Improving an antibody against a PITH domain protein, swap by swap

The target is a PITH domain-containing protein from land plants (Embryophyta): MGSCLHQHDCEEYECAGDWSLYKNIDITGVTALNETVEGSAKSVFKPWEQRSDLSTVLASNDDDAELIVFIPFTTDVKIKSICVVGGVDGHSPSKMRAFLNRDDIDFSQANDLTPVQEWELAENIRGELEYPTKYAKFQGVASLTLHFPSNFGADATHVHYIGLRGEATQMKRDAIANTVYEAMPNPSEHKYTKLFTCLI

The starting antibody Fv, numbered sequentially along each chain, is: VH: DVQLQESGPSLVKPSQTLSLTCSVTGDSVSGNRKSWIRKFPGNRLEYMGYVMFRERNYYNPSLKSRISITRDTSKNQYYLDLNSVTTEDTATYYCANDNGFYWGQGTLVTVSA VL: DIVLTQSPATLSVTPGNSVSLSCRASQSIEEGLHWYQQKSHESPRLLIKYTDELESGIPSRFRGRGRGTRFRLSINSVETEDFGMYFCQQNGGLQPTFGGGTKLEIK

Computed backbone of the complex, before any changes:
Amino acid sequence: MGSCLHQHDCEEYECAGDWSLYKNIDITGVTALNETVEGSAKSVFKPWEQRSDLSTVLASNDDDAELIVFIPFTTDVKIKSICVVGGVDGHSPSKMRAFLNRDDIDFSQANDLTPVQEWELAENIRGELEYPTKYAKFQGVASLTLHFPSNFGADATHVHYIGLRGEATQMKRDAIANTVYEAMPNPSEHKYTKLFTCLI
Amino acid sequence: DVQLQESGPSLVKPSQTLSLTCSVTGDSVSGNRKSWIRKFPGNRLEYMGYVMFRERNYYNPSLKSRISITRDTSKNQYYLDLNSVTTEDTATYYCANDNGFYWGQGTLVTVSA
Amino acid sequence: DIVLTQSPATLSVTPGNSVSLSCRASQSIEEGLHWYQQKSHESPRLLIKYTDELESGIPSRFRGRGRGTRFRLSINSVETEDFGMYFCQQNGGLQPTFGGGTKLEIK
Repeated sequence: MGSCLHQHDCEEYECAGDWSLYKNIDITGVTALNETVEGSAKSVFKPWEQRSDLSTVLASNDDDAELIVFIPFTTDVKIKSICVVGGVDGHSPSKMRAFLNRDDIDFSQANDLTPVQEWELAENIRGELEYPTKYAKFQGVASLTLHFPSNFGADATHVHYIGLRGEATQMKRDAIANTVYEAMPNPSEHKYTKLFTCLI
Repeated sequence: DVQLQESGPSLVKPSQTLSLTCSVTGDSVSGNRKSWIRKFPGNRLEYMGYVMFRERNYYNPSLKSRISITRDTSKNQYYLDLNSVTTEDTATYYCANDNGFYWGQGTLVTVSA
Repeated sequence: DIVLTQSPATLSVTPGNSVSLSCRASQSIEEGLHWYQQKSHESPRLLIKYTDELESGIPSRFRGRGRGTRFRLSINSVETEDFGMYFCQQNGGLQPTFGGGTKLEIK
């Protein structure tokens, strides 16, 4: 449960979404190794509210539980926690190993290299568990590679949601260009109003 | 183990371009963020910048547009180019791994006429 | 940028005695501070990463502690090979920054 899940009147703002890195993921650059359906890894990166939606899946090939997911960011980020929602009936990944700031991790390298951090995962089917990072080691992250070497006994590994919480950092002066891409004109002039709606 | 070795000229004239090469072994230049750091006389260290995948670079604002850091993945090397040098660019130049944990031997570059 | 301030600038010690070096960050970096030793004509040598993780091959007389903005490097029973410069570094801000160094010299 995140620190922003309160009984207060934070009605229109998703406090979990304020720390969510979902909008900082370069979705078009997301790839996976051993996915059964090409491009399915992109589908697991969705808003926090959809973490229990099992209608989309990243699945490994049958009889091969391993998955590697490459997650590039649009700017450098700092990652505080990771949430992984896996499949039922033993399809959930049971271990997660993290590598940072590389795009060359394959299964051979994932098994040979020491990860930045490794977690023993529970079957987090409802998305209630978030796994903390060693935050000092997850600074200045341009990409995250997640290696899922095993599951809870099924023939394939299923992942439905990967959520990242933390902070985005300004890396270049051109980081703003992507935010203008879908922007509509905003005539609002009440900049300080936001200071009173969601305070910790 | 990761090993990094700097090579290039030890003397450069003012207004010229300082060009250095870092040769990397035990790691891939394509996989990790690779950095340049310099140490001035008087022991002041300055982070210069890095190069990484997808042509993402970072350069210290103090070096403005004078600096370029590039890589050649086929040779497992990365490079520093610093334009329009002055005597104030005299320093020992180090290549370093992304986190700064593994440093090359360093190469002293003197800028003088 | 995060400014690292090391003190003292110079520390004189008789071999066999213990010392403590200080590094202060201008804002919290949690445990994200690293310590290096540099002897004359050598490259920096990593001693401790992330506050207290002793690097392989570094003697156990070196110990780090701290959190947030205040960090210390301790050397128990200083040996003659320990004299030289010591730098702290952080990599949690926009770019890495370094302290000005502490020179450890024989008294």

Every structure and effect here is a computed prediction, with no experimental confirmation.

If we introduce heavy S28A and light Y50H, what we will see is looser predicted binding. Light Y50, in CDR-L2, lies against the target's A136 and K137, whereas histidine reaches only K137. Heavy 28 loses a faint touch on target D104, and the antibody repositions. The smaller ring may cover the target's helix less well. The starting design remains the parent.

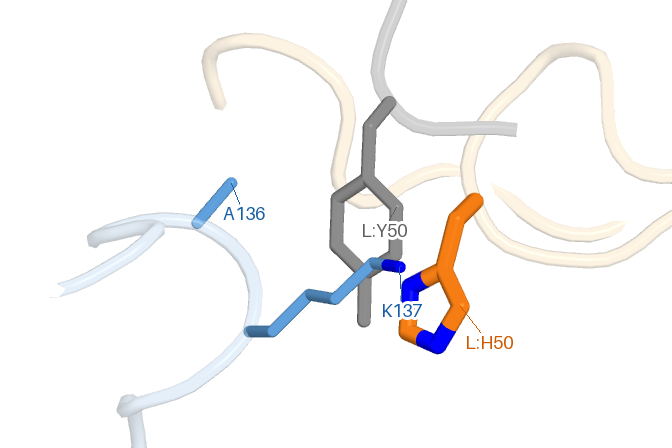
Light Y50H beside target A136 and K137, with the old side chain gray, the new one orange and target residues blue. Dashes in these pictures mark polar contacts in a single prediction; the description keeps to bonds found in a majority of the models.

Here's the takeaway for heavy D27L/S28L: predicted binding holds steady. These CDR-H1 residues only graze the target's R102 and D104, and neither leucine finds a lasting contact, so little seems to be at stake. The parent is unchanged.

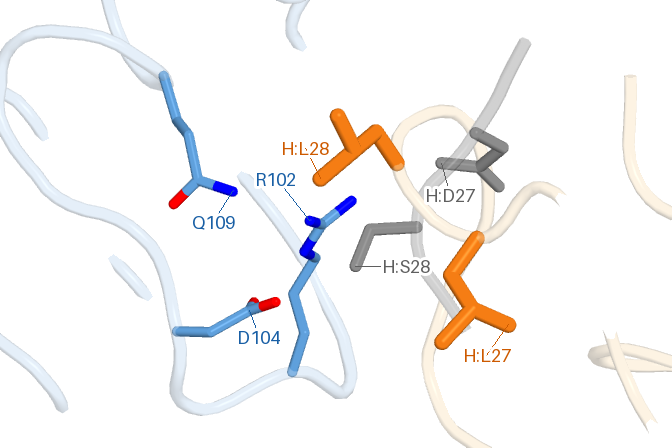
Heavy D27L/S28L near target R102, D104 and Q109.

If heavy N32G/M52N is engineered into this binder, the target is expected to find it a tighter partner. Heavy 32 goes from brushing target N101 and R102 to a backbone-to-backbone hydrogen bond with N101, perhaps because glycine allows a closer approach. In CDR-H2, heavy 52 trades methionine's contact with target N101 and A142 for a hydrogen bond to D76. The fit adjusts, and either swap could be responsible. This becomes the parent.

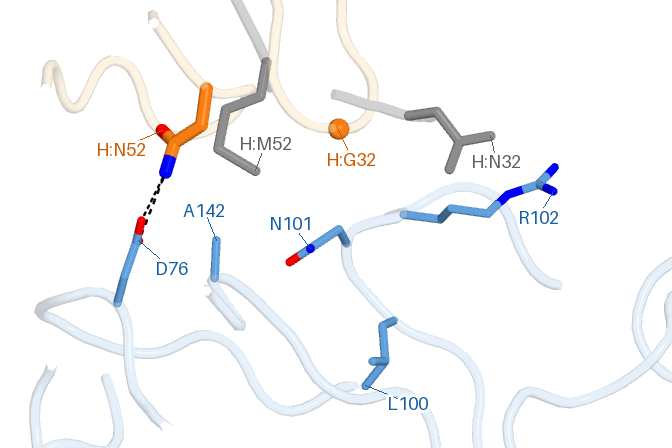
Heavy N32G/M52N with target D76, N101, R102 and A142.

With heavy F53N and light E30D, the predicted affinity rises. Heavy F53 spreads across the target's F70, N101, D103, A142 and S143. Asparagine covers less, but stays against N101 and D103 and hydrogen-bonds to S143, which plausibly suits this largely polar patch. The shorter light D30 mostly withdraws from target Y135. Both swaps are carried forward.

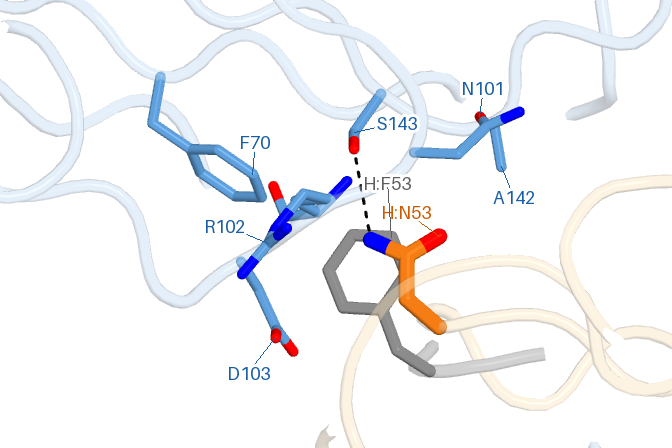
Heavy F53N among target F70, N101, D103, A142 and S143.

Binding was modelled for heavy S30R/Y50L/R56V/N57L, which hurt it. Heavy Y50 loses its hydrogen bond to target D76. Heavy R56 gives up a salt bridge to the same aspartate, a hydrogen bond to the target's F73 backbone and contact with T75. The antibody resettles, with heavy V56 against target R173 and heavy L57 bonding to the backbone of target D174 and A175. These gains apparently cannot replace the polar partners of D76, and the parent stays.

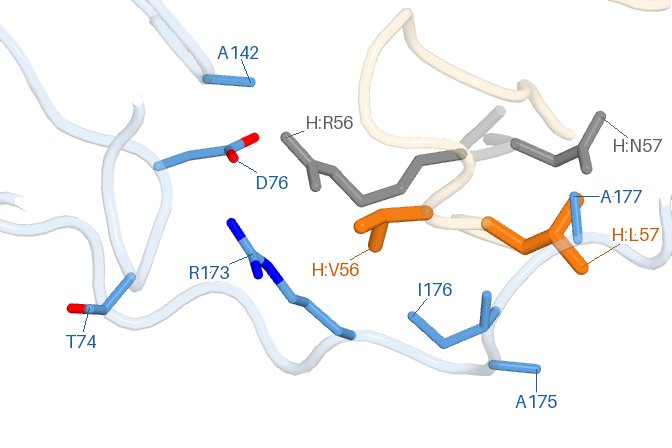
Heavy R56V/N57L with target T74, D76, R173 and A175.

If we introduce heavy N57T/N99Q, we see steady predicted binding. Either residue at heavy 57 just grazes target M171, and heavy 99, in CDR-H3, has no lasting contact before or after. Although the antibody moves, the parent is not displaced.

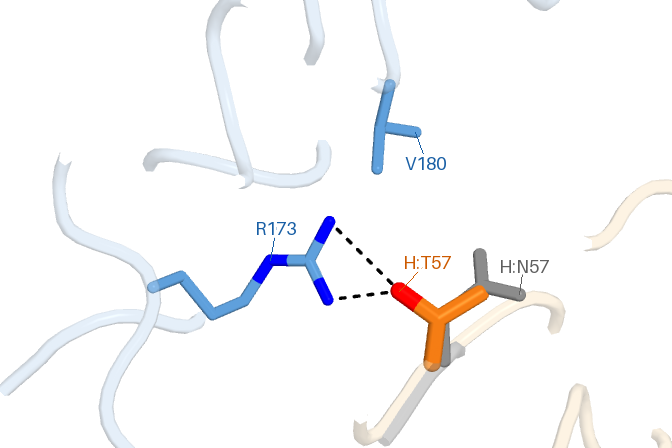
Heavy N57T near target R173 and V180, with the old binder overlaid on the new pose.

Here's the takeaway for heavy S30A/R54Q/R56F/Y59P: predicted binding deteriorates sharply. Glutamine at heavy 54 loses arginine's salt bridge to target D26 and its contact with P72. Phenylalanine at heavy 56 rests on target T74 and T75 but cannot bond to F73 or D76. Heavy 30 and 59 stay clear of the target. Losing two salt bridges is a likely cause, though proline may also strain the chain. All four are dropped.

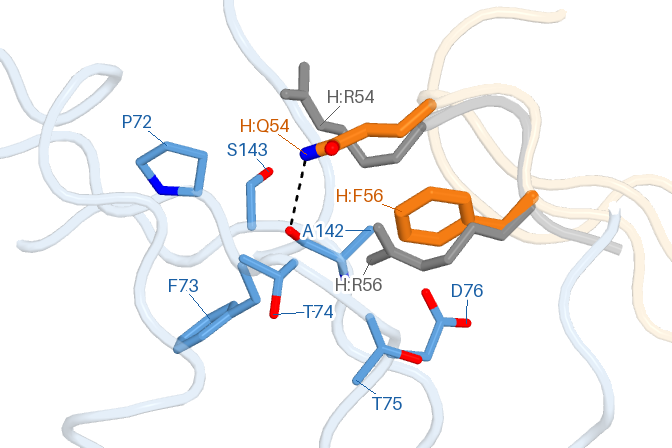
Heavy R54Q/R56F along target P72 to D76 and A142, with the old binder overlaid on the new pose.

If heavy R56H and light L94S are engineered in, the target should find an unchanged partner, by prediction. Histidine hydrogen-bonds to target D76 and to the backbone of F73 and T74, suggesting that hydrogen bonds can stand in for the salt bridge. Light 94, in CDR-L3, gives up contact with target Q170 and only skims T169. The parent stands.

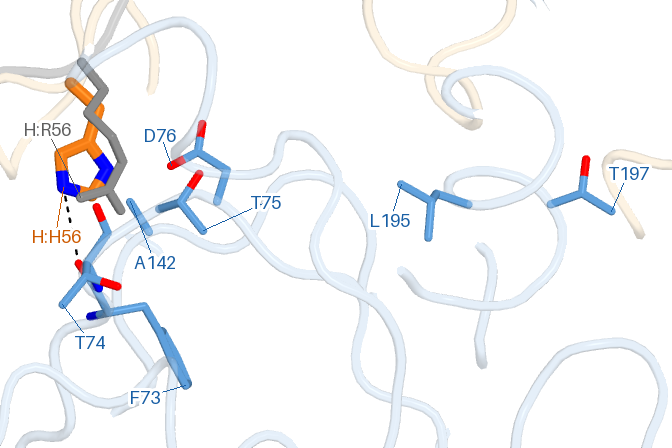
Heavy R56H beside target F73, T74, T75 and D76.

With heavy R56K and light L94Y, the predicted affinity falls. Lysine keeps the positive charge but holds none of arginine's contacts, while light Y94 extends its reach from target Q170 to T169 and K172. Charge alone seems insufficient at heavy 56, where arginine's flat, branched tip can bond in several directions. Neither swap is kept.

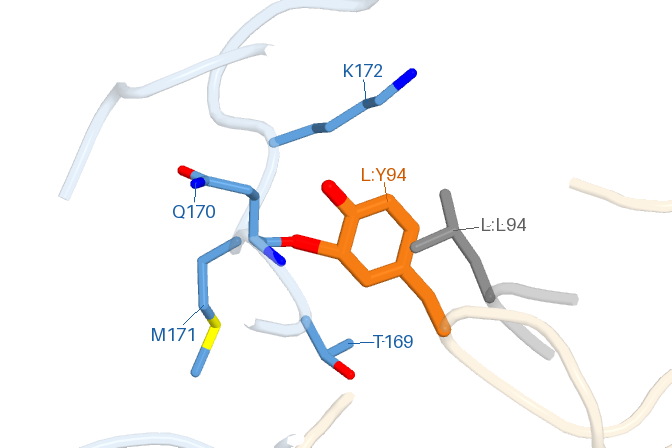
Light L94Y against target T169 to K172.

Binding was computed for heavy R56T and light I29V, which weakened it. Threonine, probably too short to span target F73 and D76, meets M171 instead as the antibody shifts. Light 29 loses only a marginal touch on target A136, making heavy 56 the likelier cause. The parent stays.

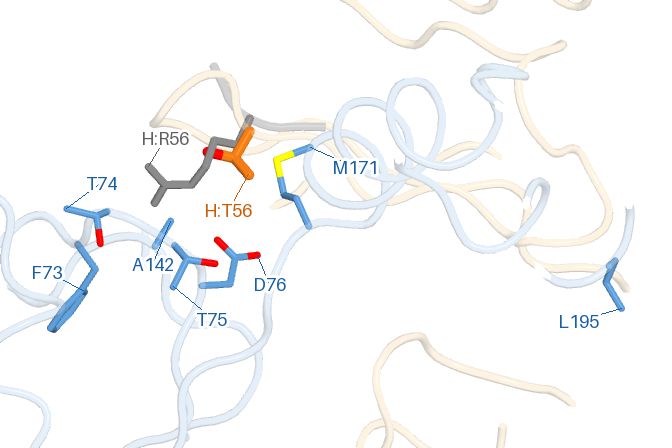
Heavy R56T with target F73, T75, D76 and M171.

If we introduce heavy S30G/G32P/R56K/Y59P, the prediction is looser binding. Proline at heavy 32, which has no backbone NH, still touches target N101 but loses the hydrogen bond. Heavy K56 bonds only to the target's T74 backbone, and in the altered pose heavy N53 lets go of target S143. With so many losses, no single swap can be blamed, and none is kept.

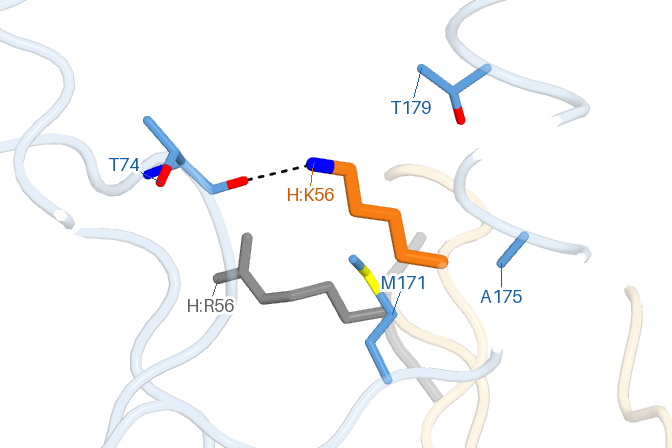
Heavy R56K near target T74 and M171, with the old binder overlaid on the new pose.

Here's the takeaway for heavy N52L and light L94R: predicted binding deteriorates greatly. Leucine lies against target N101 and A142, as methionine once did, and cannot hydrogen-bond to D76. The antibody shifts, breaking the bonds from heavy N53 to target S143 and from heavy R54 to target D26. Light R94 loses contact with target Q170. Hydrophobic bulk at heavy 52 may unseat its neighbors. The parent is retained.

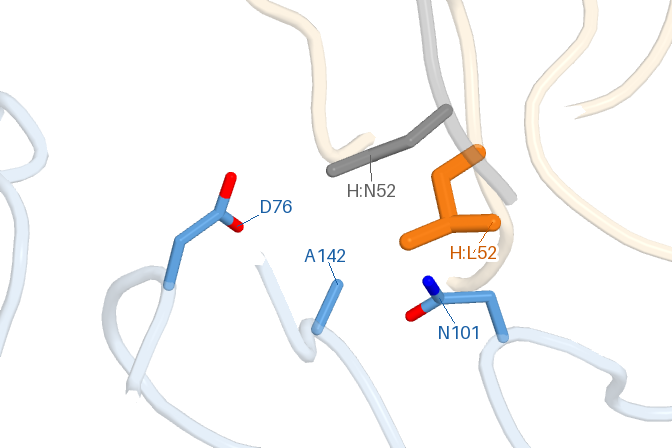
Heavy N52L among target D76, N101 and A142.

If heavy G32S/E55D and light E31T/G92L are engineered in, the target is predicted to find a looser partner. Heavy S32 still hydrogen-bonds to target N101, though no longer backbone to backbone, and heavy 55 stays out of contact. Light T31 retreats from target A136, while light L92 gains contact with A136 and Q139. These mixed changes do not clearly explain the result. The parent stays.

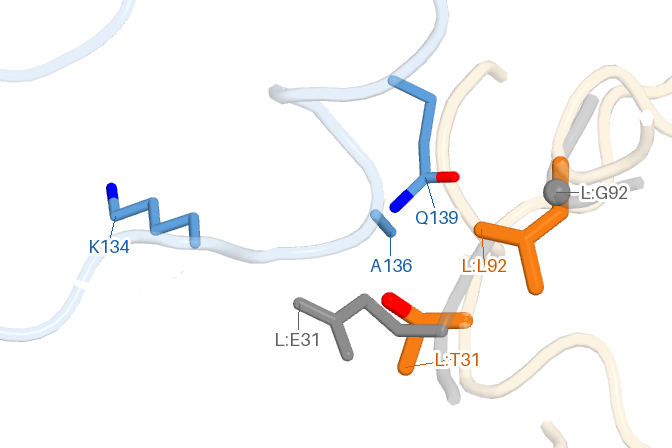
Light E31T/G92L near target K134, A136 and Q139.

With heavy N99Q and light N91T/G92Y/Q95P, the predicted affinity rises. Where light G92 hardly reaches the target, tyrosine lies against its Y135, A136 and Q139. Light T91 only grazes target Q139, and heavy 99 and light 95 make no lasting contact. Heavy D27 also gains a salt bridge to target R102, albeit close to the like-charged D104. The new ring is the most plausible contributor, though it is not tested alone. This is the new parent.

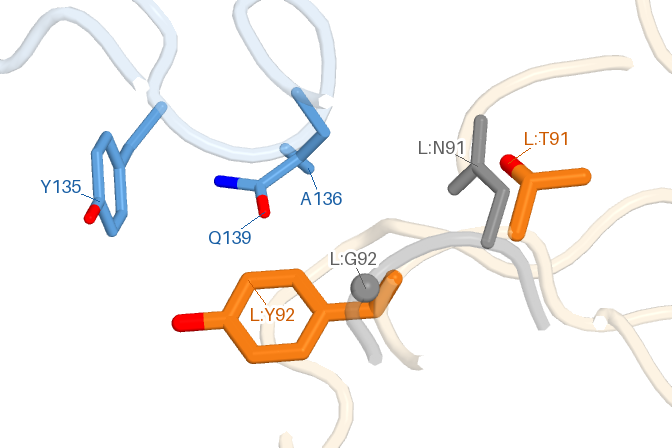
Light N91T/G92Y beside target Y135, A136 and Q139.

Binding was modelled for heavy N52M/N53F/Q99N and light Y92G, which hurt it. All four restore starting residues. Heavy M52 and F53 touch more of the target but forfeit hydrogen bonds to its D76, D103 and S143, and the shifted heavy G32 loses its bond to target N101. Light G92 leaves target Y135 and A136. Broader heavy-chain contact apparently cannot offset these losses, so the parent stays.

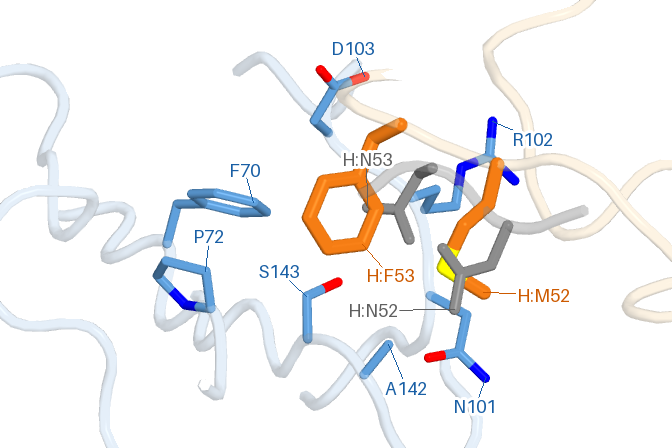
Heavy N52M/N53F with target F70, N101, D103, A142 and S143.

If we introduce heavy D27N/S30D/N52S and light Y92F, we see steady predicted binding. Light F92 keeps all of tyrosine's contacts, suggesting the hydroxyl is dispensable. Heavy N27 loses both the salt bridge to target R102 and the like-charge clash with D104, while heavy D30 settles against target R102. Heavy S52 drops the bond to target D76, so being small and polar may matter more there than that one bond. The parent is kept.

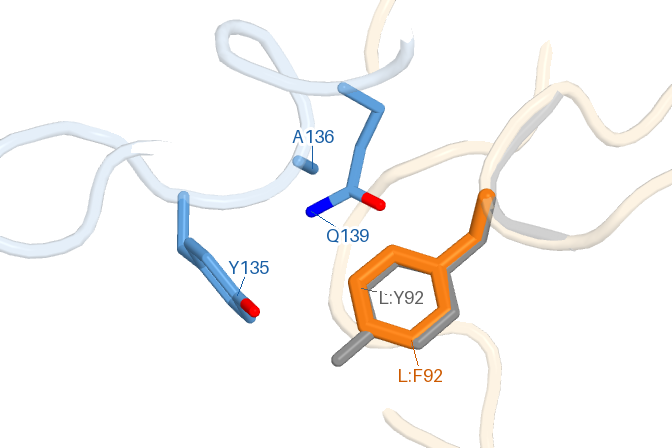
Light Y92F against target Y135, A136 and Q139, with the old binder overlaid on the new pose.

The best design carries heavy N32G/M52N/F53N/N99Q and light E30D/N91T/G92Y/Q95P. It has a confidently modelled interface and is predicted to bind far better than the start: VH: DVQLQESGPSLVKPSQTLSLTCSVTGDSVSGGRKSWIRKFPGNRLEYMGYVNNRERNYYNPSLKSRISITRDTSKNQYYLDLNSVTTEDTATYYCANDQGFYWGQGTLVTVSA VL: DIVLTQSPATLSVTPGNSVSLSCRASQSIDEGLHWYQQKSHESPRLLIKYTDELESGIPSRFRGRGRGTRFRLSINSVETEDFGMYFCQQTYGLPPTFGGGTKLEIK

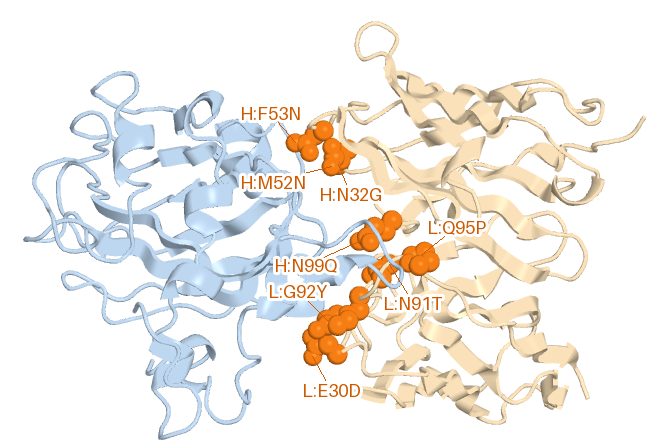
The final complex, with the target pale blue, the binder pale orange and side chains that differ from the start as orange spheres.

For this target, the predictions favor a polar CDR-H2 gathered around the target's D76. That means tyrosine at heavy 50, a small polar residue at heavy 52, and arginine or histidine at heavy 56, where the side chain also bonds to the target's F73 backbone. They favor asparagine at heavy 53 for target D103 and S143, arginine at heavy 54 for target D26, and glycine at heavy 32 for the target's N101 backbone. On the light chain, rings at 50 and 92 cover the target's Y135 to K137 helix, and E53 pairs with target K137.

Since swaps come in groups, these preferences are inferences. The designs predicted to lose ground argue against bulky hydrophobic residues at heavy 52, against lysine, threonine, valine or phenylalanine at heavy 56, and against giving up the polar bonds of CDR-H2 for wider surface contact.